Side-chain swaps in a minibinder against gamma-glutamyl kinase

The target was gamma-glutamyl kinase from Paracoccaceae.

Target sequence: MFEKACGVTDLELIAVMREPVSWLGSWYRYRRRDFAKGRANSTHDVSFDEFVLEYCKEDRRGFANVGSQAKFLEPRPNGTKVNHLFKYEDQAKAIDFLEARLDLKIDLPISNVSPKMDLELSDDVLVLLKKTHPQEFELYESIA

Starting binder: MKRRIMFIIPDPIYTEITITNVVGEPLLLADTGEYRVFRFELKNGNILYVKTNNPDIEFRIRR

Predicted complex (target, then binder):
Amino acid sequence: MFEKACGVTDLELIAVMREPVSWLGSWYRYRRRDFAKGRANSTHDVSFDEFVLEYCKEDRRGFANVGSQAKFLEPRPNGTKVNHLFKYEDQAKAIDFLEARLDLKIDLPISNVSPKMDLELSDDVLVLLKKTHPQEFELYESIA
Amino acid sequence: MKRRIMFIIPDPIYTEITITNVVGEPLLLADTGEYRVFRFELKNGNILYVKTNNPDIEFRIRR
């Protein structure tokens, strides 16, 4: 894919990864906007519990088919992998790394605010999420 | 030596990113329908790539 097309042996990959429940919350909120746009994959009519329950299914419906951080960040078949993984919650560290390494300035304005989704997810649903997607939590917890 | 870094952002909350020291125009290198990859050449010869799954992300360039 793109990493192959670069043909670069000195390419460094850095990434931010968000706490998995908060990450699902960000997609839940983002897709609520799709209702106003008339799109079929809106989360307008579902609760966050319903969204996450559907996300845990192998045959999940489109409104919950938002992908996976662990899959987005997984090593590619050509050996390309993330070299430096940062928590989204500590994104200043990722920005400092980029700015120091590349000698540039990057501004990521905080204009997207997700609701506090942790307070709205039922304990039973969280247990199921951890059971069906353990790699998300394992990867996130591995970040120093 | 010239550095090449890909910044990978799997979260839809970043809608606008400002990048300084960019030479020329950014390039859209890939658009798979699931994600896009952009390339920014910097004044010092370094290269920044951005991989994002946010379909609404925009970049502001400060030269």

All structures and binding changes here came from computational modelling, and none was measured.

1. The first mutant combined the binder swaps Ile5→Arg, Ile9→Val and Tyr14→Phe, and was predicted to bind more weakly than the start, which remained the reference. Arg5 formed a salt bridge with target Glu12 but brought positive charge near target Arg101, where isoleucine had packed. Phe14 lacked the hydroxyl that bonded to target Gln91, while Val9 changed little. Repulsion or the missing hydrogen bond may have contributed.

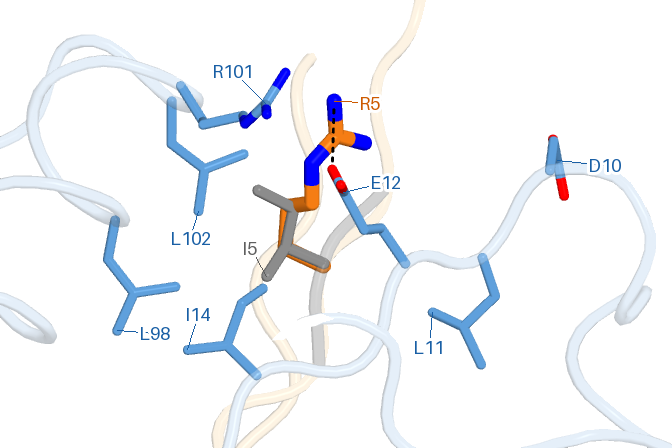
Ile5→Arg near target Glu12, Ile14 and Arg101, with the old side chain gray, the new one orange and target residues blue. Here and below, any dashes link polar atoms that lie close in one sampled model; the text goes by what most predictions agree on, which may be fewer bonds.

2. Tyr35→Met and Lys51→Arg left predicted binding about the same, and neither was kept. Both positions still rested against target Phe72. Arg51 added a hydrogen bond to that residue's backbone but sat near target Arg76, so attraction and repulsion may have cancelled.

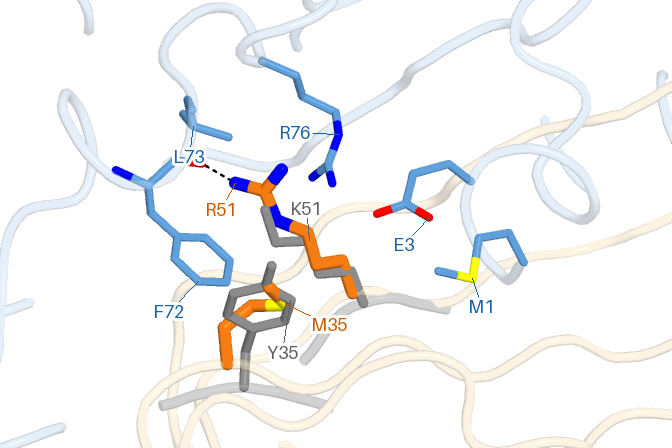
Lys51→Arg and Tyr35→Met beside target Phe72 and Arg76.

3. With Thr15→His and Leu29→Met, the mutant scored level with the reference and was set aside. His15 gave up threonine's hydrogen bond to target Ser111 and its contact with Asn112, suggesting that these mattered little. Neither side chain at binder position 29 touched the target consistently.

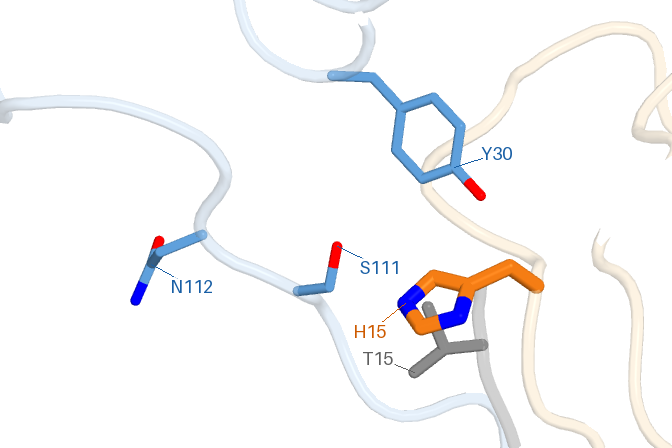
Thr15→His with target Ser111 and Asn112.

4. Leu29→Val and Ile47→His made no clear difference to the score, so the start remained the reference. Val29 only grazed target Phe2, and binder position 47 brushed target Leu102 before and after. Such marginal positions probably had little to gain or lose.

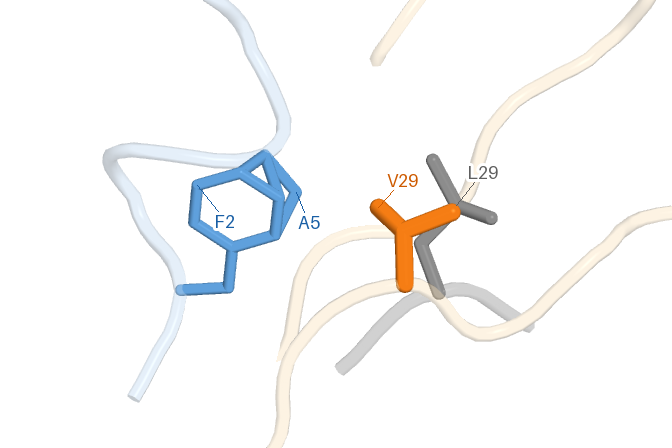
Leu29→Val near target Phe2 and Ala5.

5. Ile13→Glu, Thr15→Asp and Asn53→Lys improved the modelled interface, and this mutant became the reference. Binder position 13 left target Tyr88 and Asn112 to lie against Ser26 and form salt bridges with Arg18 and Arg29. Asp15 paired with target Arg33 and kept the bond to Ser111. Lys53 stayed against target Trp27 and Phe72 while adding a hydrogen bond to the Val66 backbone. An acidic loop plausibly suited the cluster of target arginines, although no swap was tested alone.

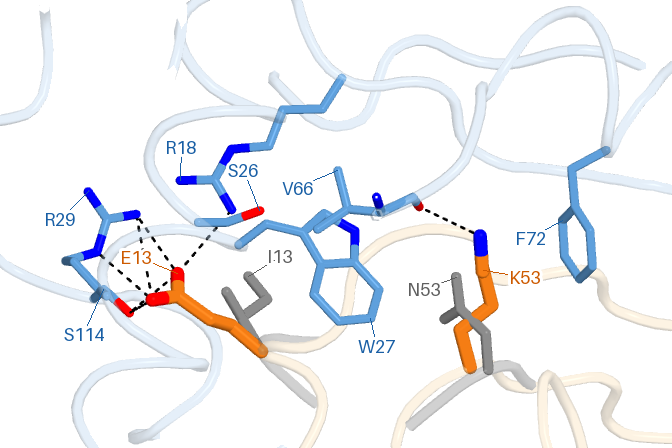
Ile13→Glu and Asn53→Lys among target Arg18, Trp27, Arg29, Val66 and Phe72.

6. After Pro10→Ala, Leu42→Tyr and Ile47→Val, predicted binding was weaker, and the swaps were dropped. Pro10 had nestled among target Val16, Gln69, Phe72 and Leu73; alanine retained only Phe72 of these, though it also leaned on target Trp23. Binder positions 42 and 47 kept their contacts, but Thr20 lost its backbone pairing with target Lys105. Removing proline's ring may have cost both packing and loop rigidity.

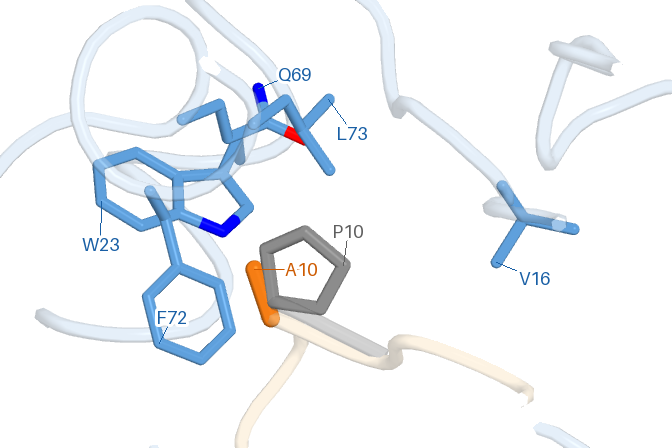
Pro10→Ala among target Val16, Trp23, Gln69, Phe72 and Leu73.

7. The mutant carrying Arg3→Leu, Ile5→Thr and Val37→Ala roughly tied with the reference and was not adopted. Leu3 removed a positive charge beside target Arg101, whereas the smaller Thr5 lost target Ile14 and Arg101 and met Glu12. Ala37 still reached target Phe2. Reduced repulsion may have offset poorer hydrophobic packing.

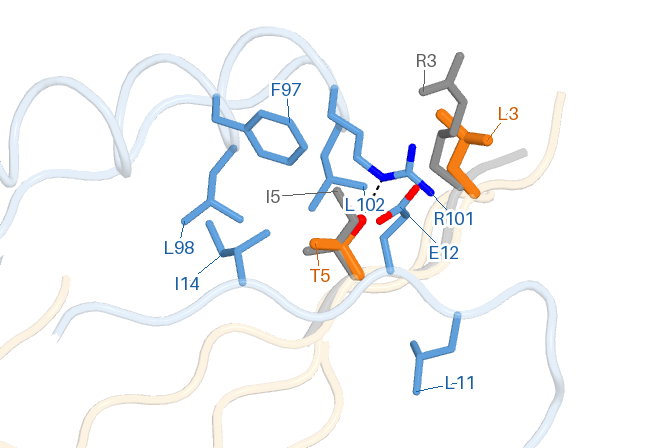
Ile5→Thr and Arg3→Leu near target Glu12, Ile14, Arg101 and Leu102.

8. Val37→Ile with Asn46→Asp was predicted to bind about as tightly as the reference, which stood. Ile37 preserved the contact with target Phe2. Asp46, lacking asparagine's amide donor, lost its hydrogen bond to the backbone of target Leu102, as did binder Asn44. New packing elsewhere against target Ile106 and Leu102 perhaps compensated.

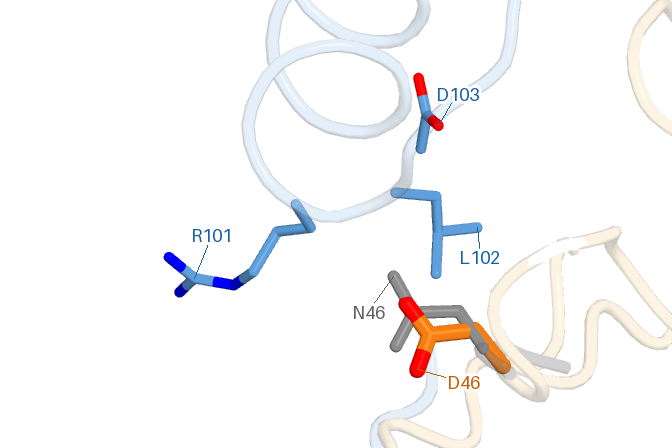
Asn46→Asp beside target Arg101, Leu102 and Asp103.

9. Thr20→Ser, Val37→Ile and Lys53→Phe had no appreciable effect on the score and were not kept. Ser20 preserved both hydrogen bonds to target Lys105, and Ile37 still met target Phe2. Phe53 held on to target Phe72 but lost Trp27 and the Val66 bond, which suggested that lysine was dispensable here.

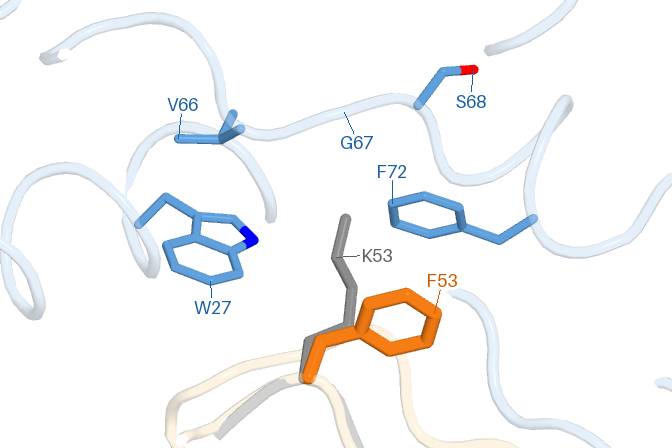
Lys53→Phe with target Trp27, Val66 and Phe72.

10. For Arg4→Tyr and Thr20→Ser, predicted binding was essentially unchanged, as was the reference. Tyr4 added contact with target Leu11, while Ser20 shed some packing against target Lys105. Both maintained their backbone pairing with the target's strands, which probably mattered more than either side chain.

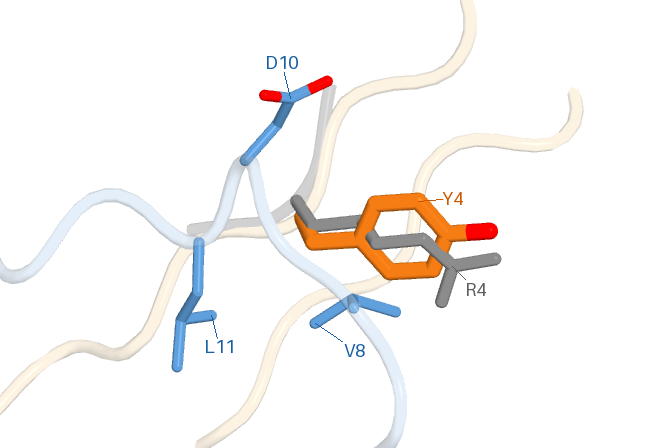
Arg4→Tyr near target Val8 and Leu11.

11. Asn54→Val and Pro55→Glu gave a mutant neither superior nor inferior by the score, and it was set aside. Val54 lost asparagine's hydrogen bond to target Tyr30, while Glu55 replaced proline's packing on that ring with a hydrogen bond from its own backbone. Binder Asp56 lost a salt bridge to target Arg39 as binder Lys51 gained one to target Glu3, possibly an even trade.

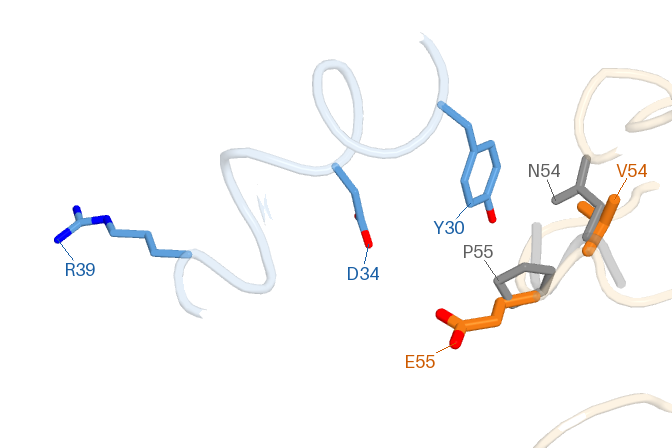
Pro55→Glu and Asn54→Val near target Tyr30, Asp34 and Arg39.

12. Asp15→Leu and Pro55→Phe scored much like the reference and were not carried forward. Leu15 forfeited the salt bridge to target Arg33 and the bond to Ser111, and Phe55 only skimmed target Tyr30. Tolerance of these losses hinted that Asp15 had not been the main source of the fifth mutant's gain.

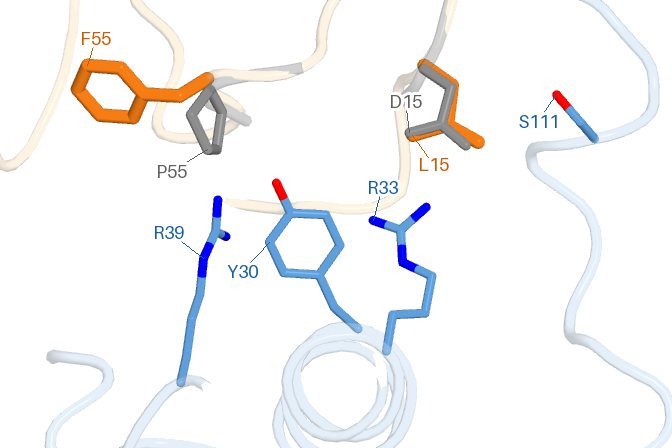
Asp15→Leu and Pro55→Phe with target Tyr30, Arg33 and Ser111.

13. With Asp11→Glu and Tyr14→Phe, predicted binding held steady, leaving the reference in place. Glu11 preserved the salt bridge to target Arg18 and the hydrogen bond to Ser26. Phe14 lost the bond to target Gln91 and most of its packing, while binder Arg62 gained a salt bridge to target Asp107. Tyr14→Phe alone therefore seemed a less likely explanation for the first mutant's decline.

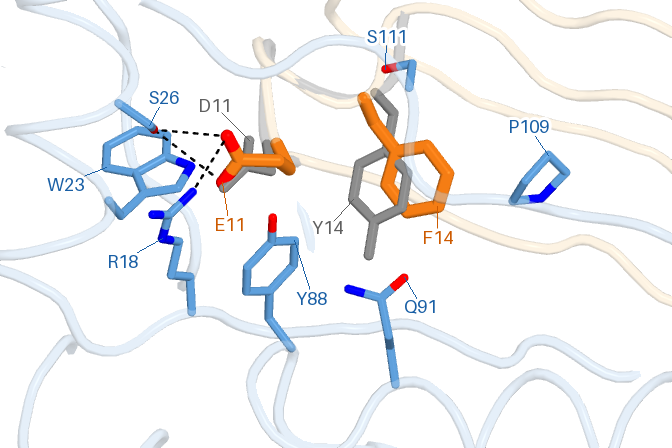
Asp11→Glu and Tyr14→Phe among target Arg18, Ser26, Tyr88 and Gln91.

14. Ile17→Leu, Thr20→Glu and Val37→Glu came out about even by the score and were discarded. Leu17 slipped away from target Leu108, Glu20 lost both hydrogen bonds to target Lys105, and Glu37 left target Phe2. The contacts did not explain why these losses cost so little.

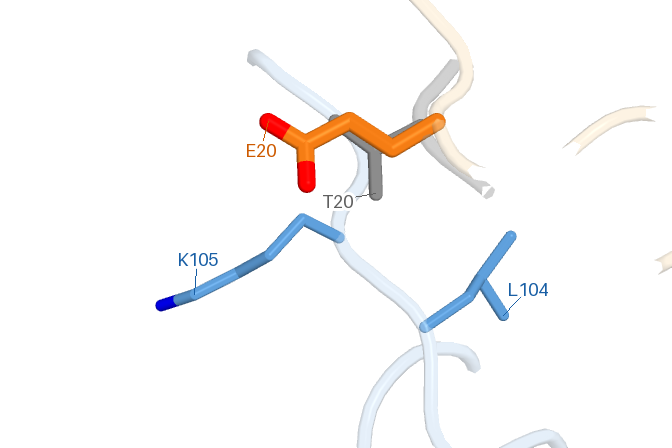
Thr20→Glu beside target Leu104 and Lys105.

15. The mutant carrying Ile9→Leu and Glu16→Lys was predicted to bind more tightly and became the reference. Leu9 settled against target Val16, which isoleucine had only grazed. Along the same binder strand, Ile5, Met6 and Phe7 gained contacts with target Leu98, Leu13 and Ile106, respectively, although binder Pro10 lost some packing and Asp15 its salt bridge. Position 16 remained at the fringe, near target Asp107. A snugger strand was a plausible cause, but the charge reversal could also have helped.

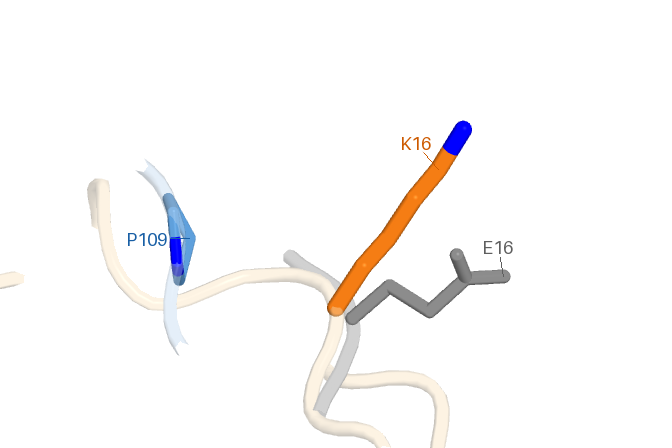
Glu16→Lys near target Pro109.

16. Phe7→Leu, Asn46→Asp and Tyr49→Leu left predicted binding similar to that of the new reference and were not retained. Leu7 kept target Ile14 and Leu98 but no longer reached Val16, Ile106 or Leu108. Leu49 made only glancing contact with target Cys6 and Leu11, and Asp46 again lost the bond to target Leu102. Nothing in the contacts accounted for this tolerance.

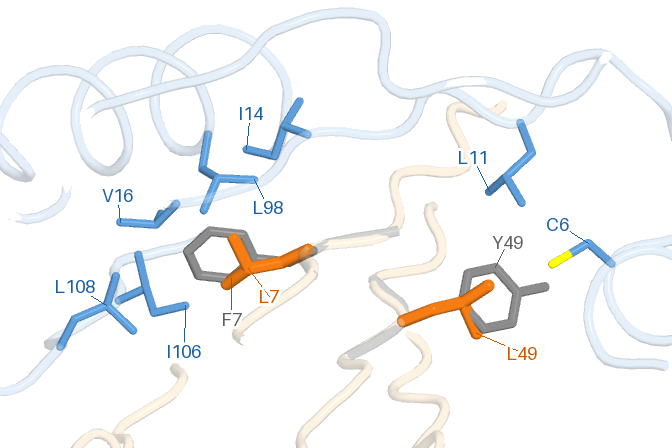
Phe7→Leu and Tyr49→Leu with target Cys6, Leu11, Ile14, Leu98 and Ile106.

The best design overall was the fifteenth mutant, which carried Ile9→Leu, Ile13→Glu, Thr15→Asp, Glu16→Lys and Asn53→Lys. Its interface was confidently modelled, and it was predicted to bind more tightly than the start.

Final binder: MKRRIMFILPDPEYDKITITNVVGEPLLLADTGEYRVFRFELKNGNILYVKTKNPDIEFRIRR

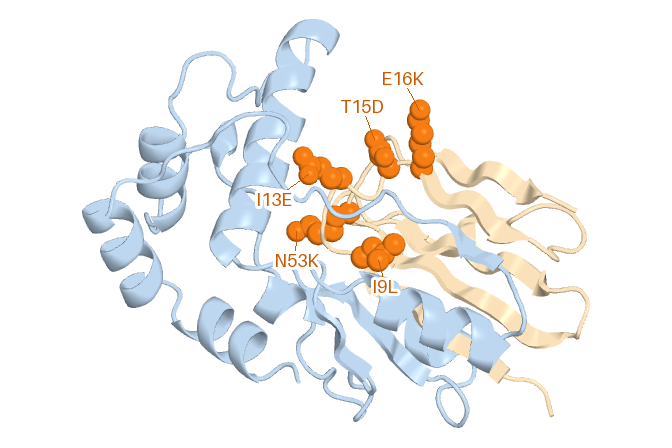
The final complex, with the target pale blue, the binder pale orange and side chains that differ from the start as orange spheres.

For this target, the predictions favored a binder whose first strand paired its backbone with target Glu12, Ile14 and Val16, and whose second ran alongside target Lys105 and Asp107. Hydrophobic side chains at binder positions 5 to 9 formed the core, with leucine at 9 and proline following at 10. In the next loop, acids at binder positions 11 and 13 complemented target Arg18 and Arg29. Lysine at 16 accompanied a gain, while binder positions 15, 20, 37, 53 and 55 accepted varied chemistry.

The predictions disfavored combinations that put arginine at binder position 5, beside target Arg101, or replaced binder Pro10 with alanine. Because every mutant carried several swaps, these preferences for individual residues remained inferences.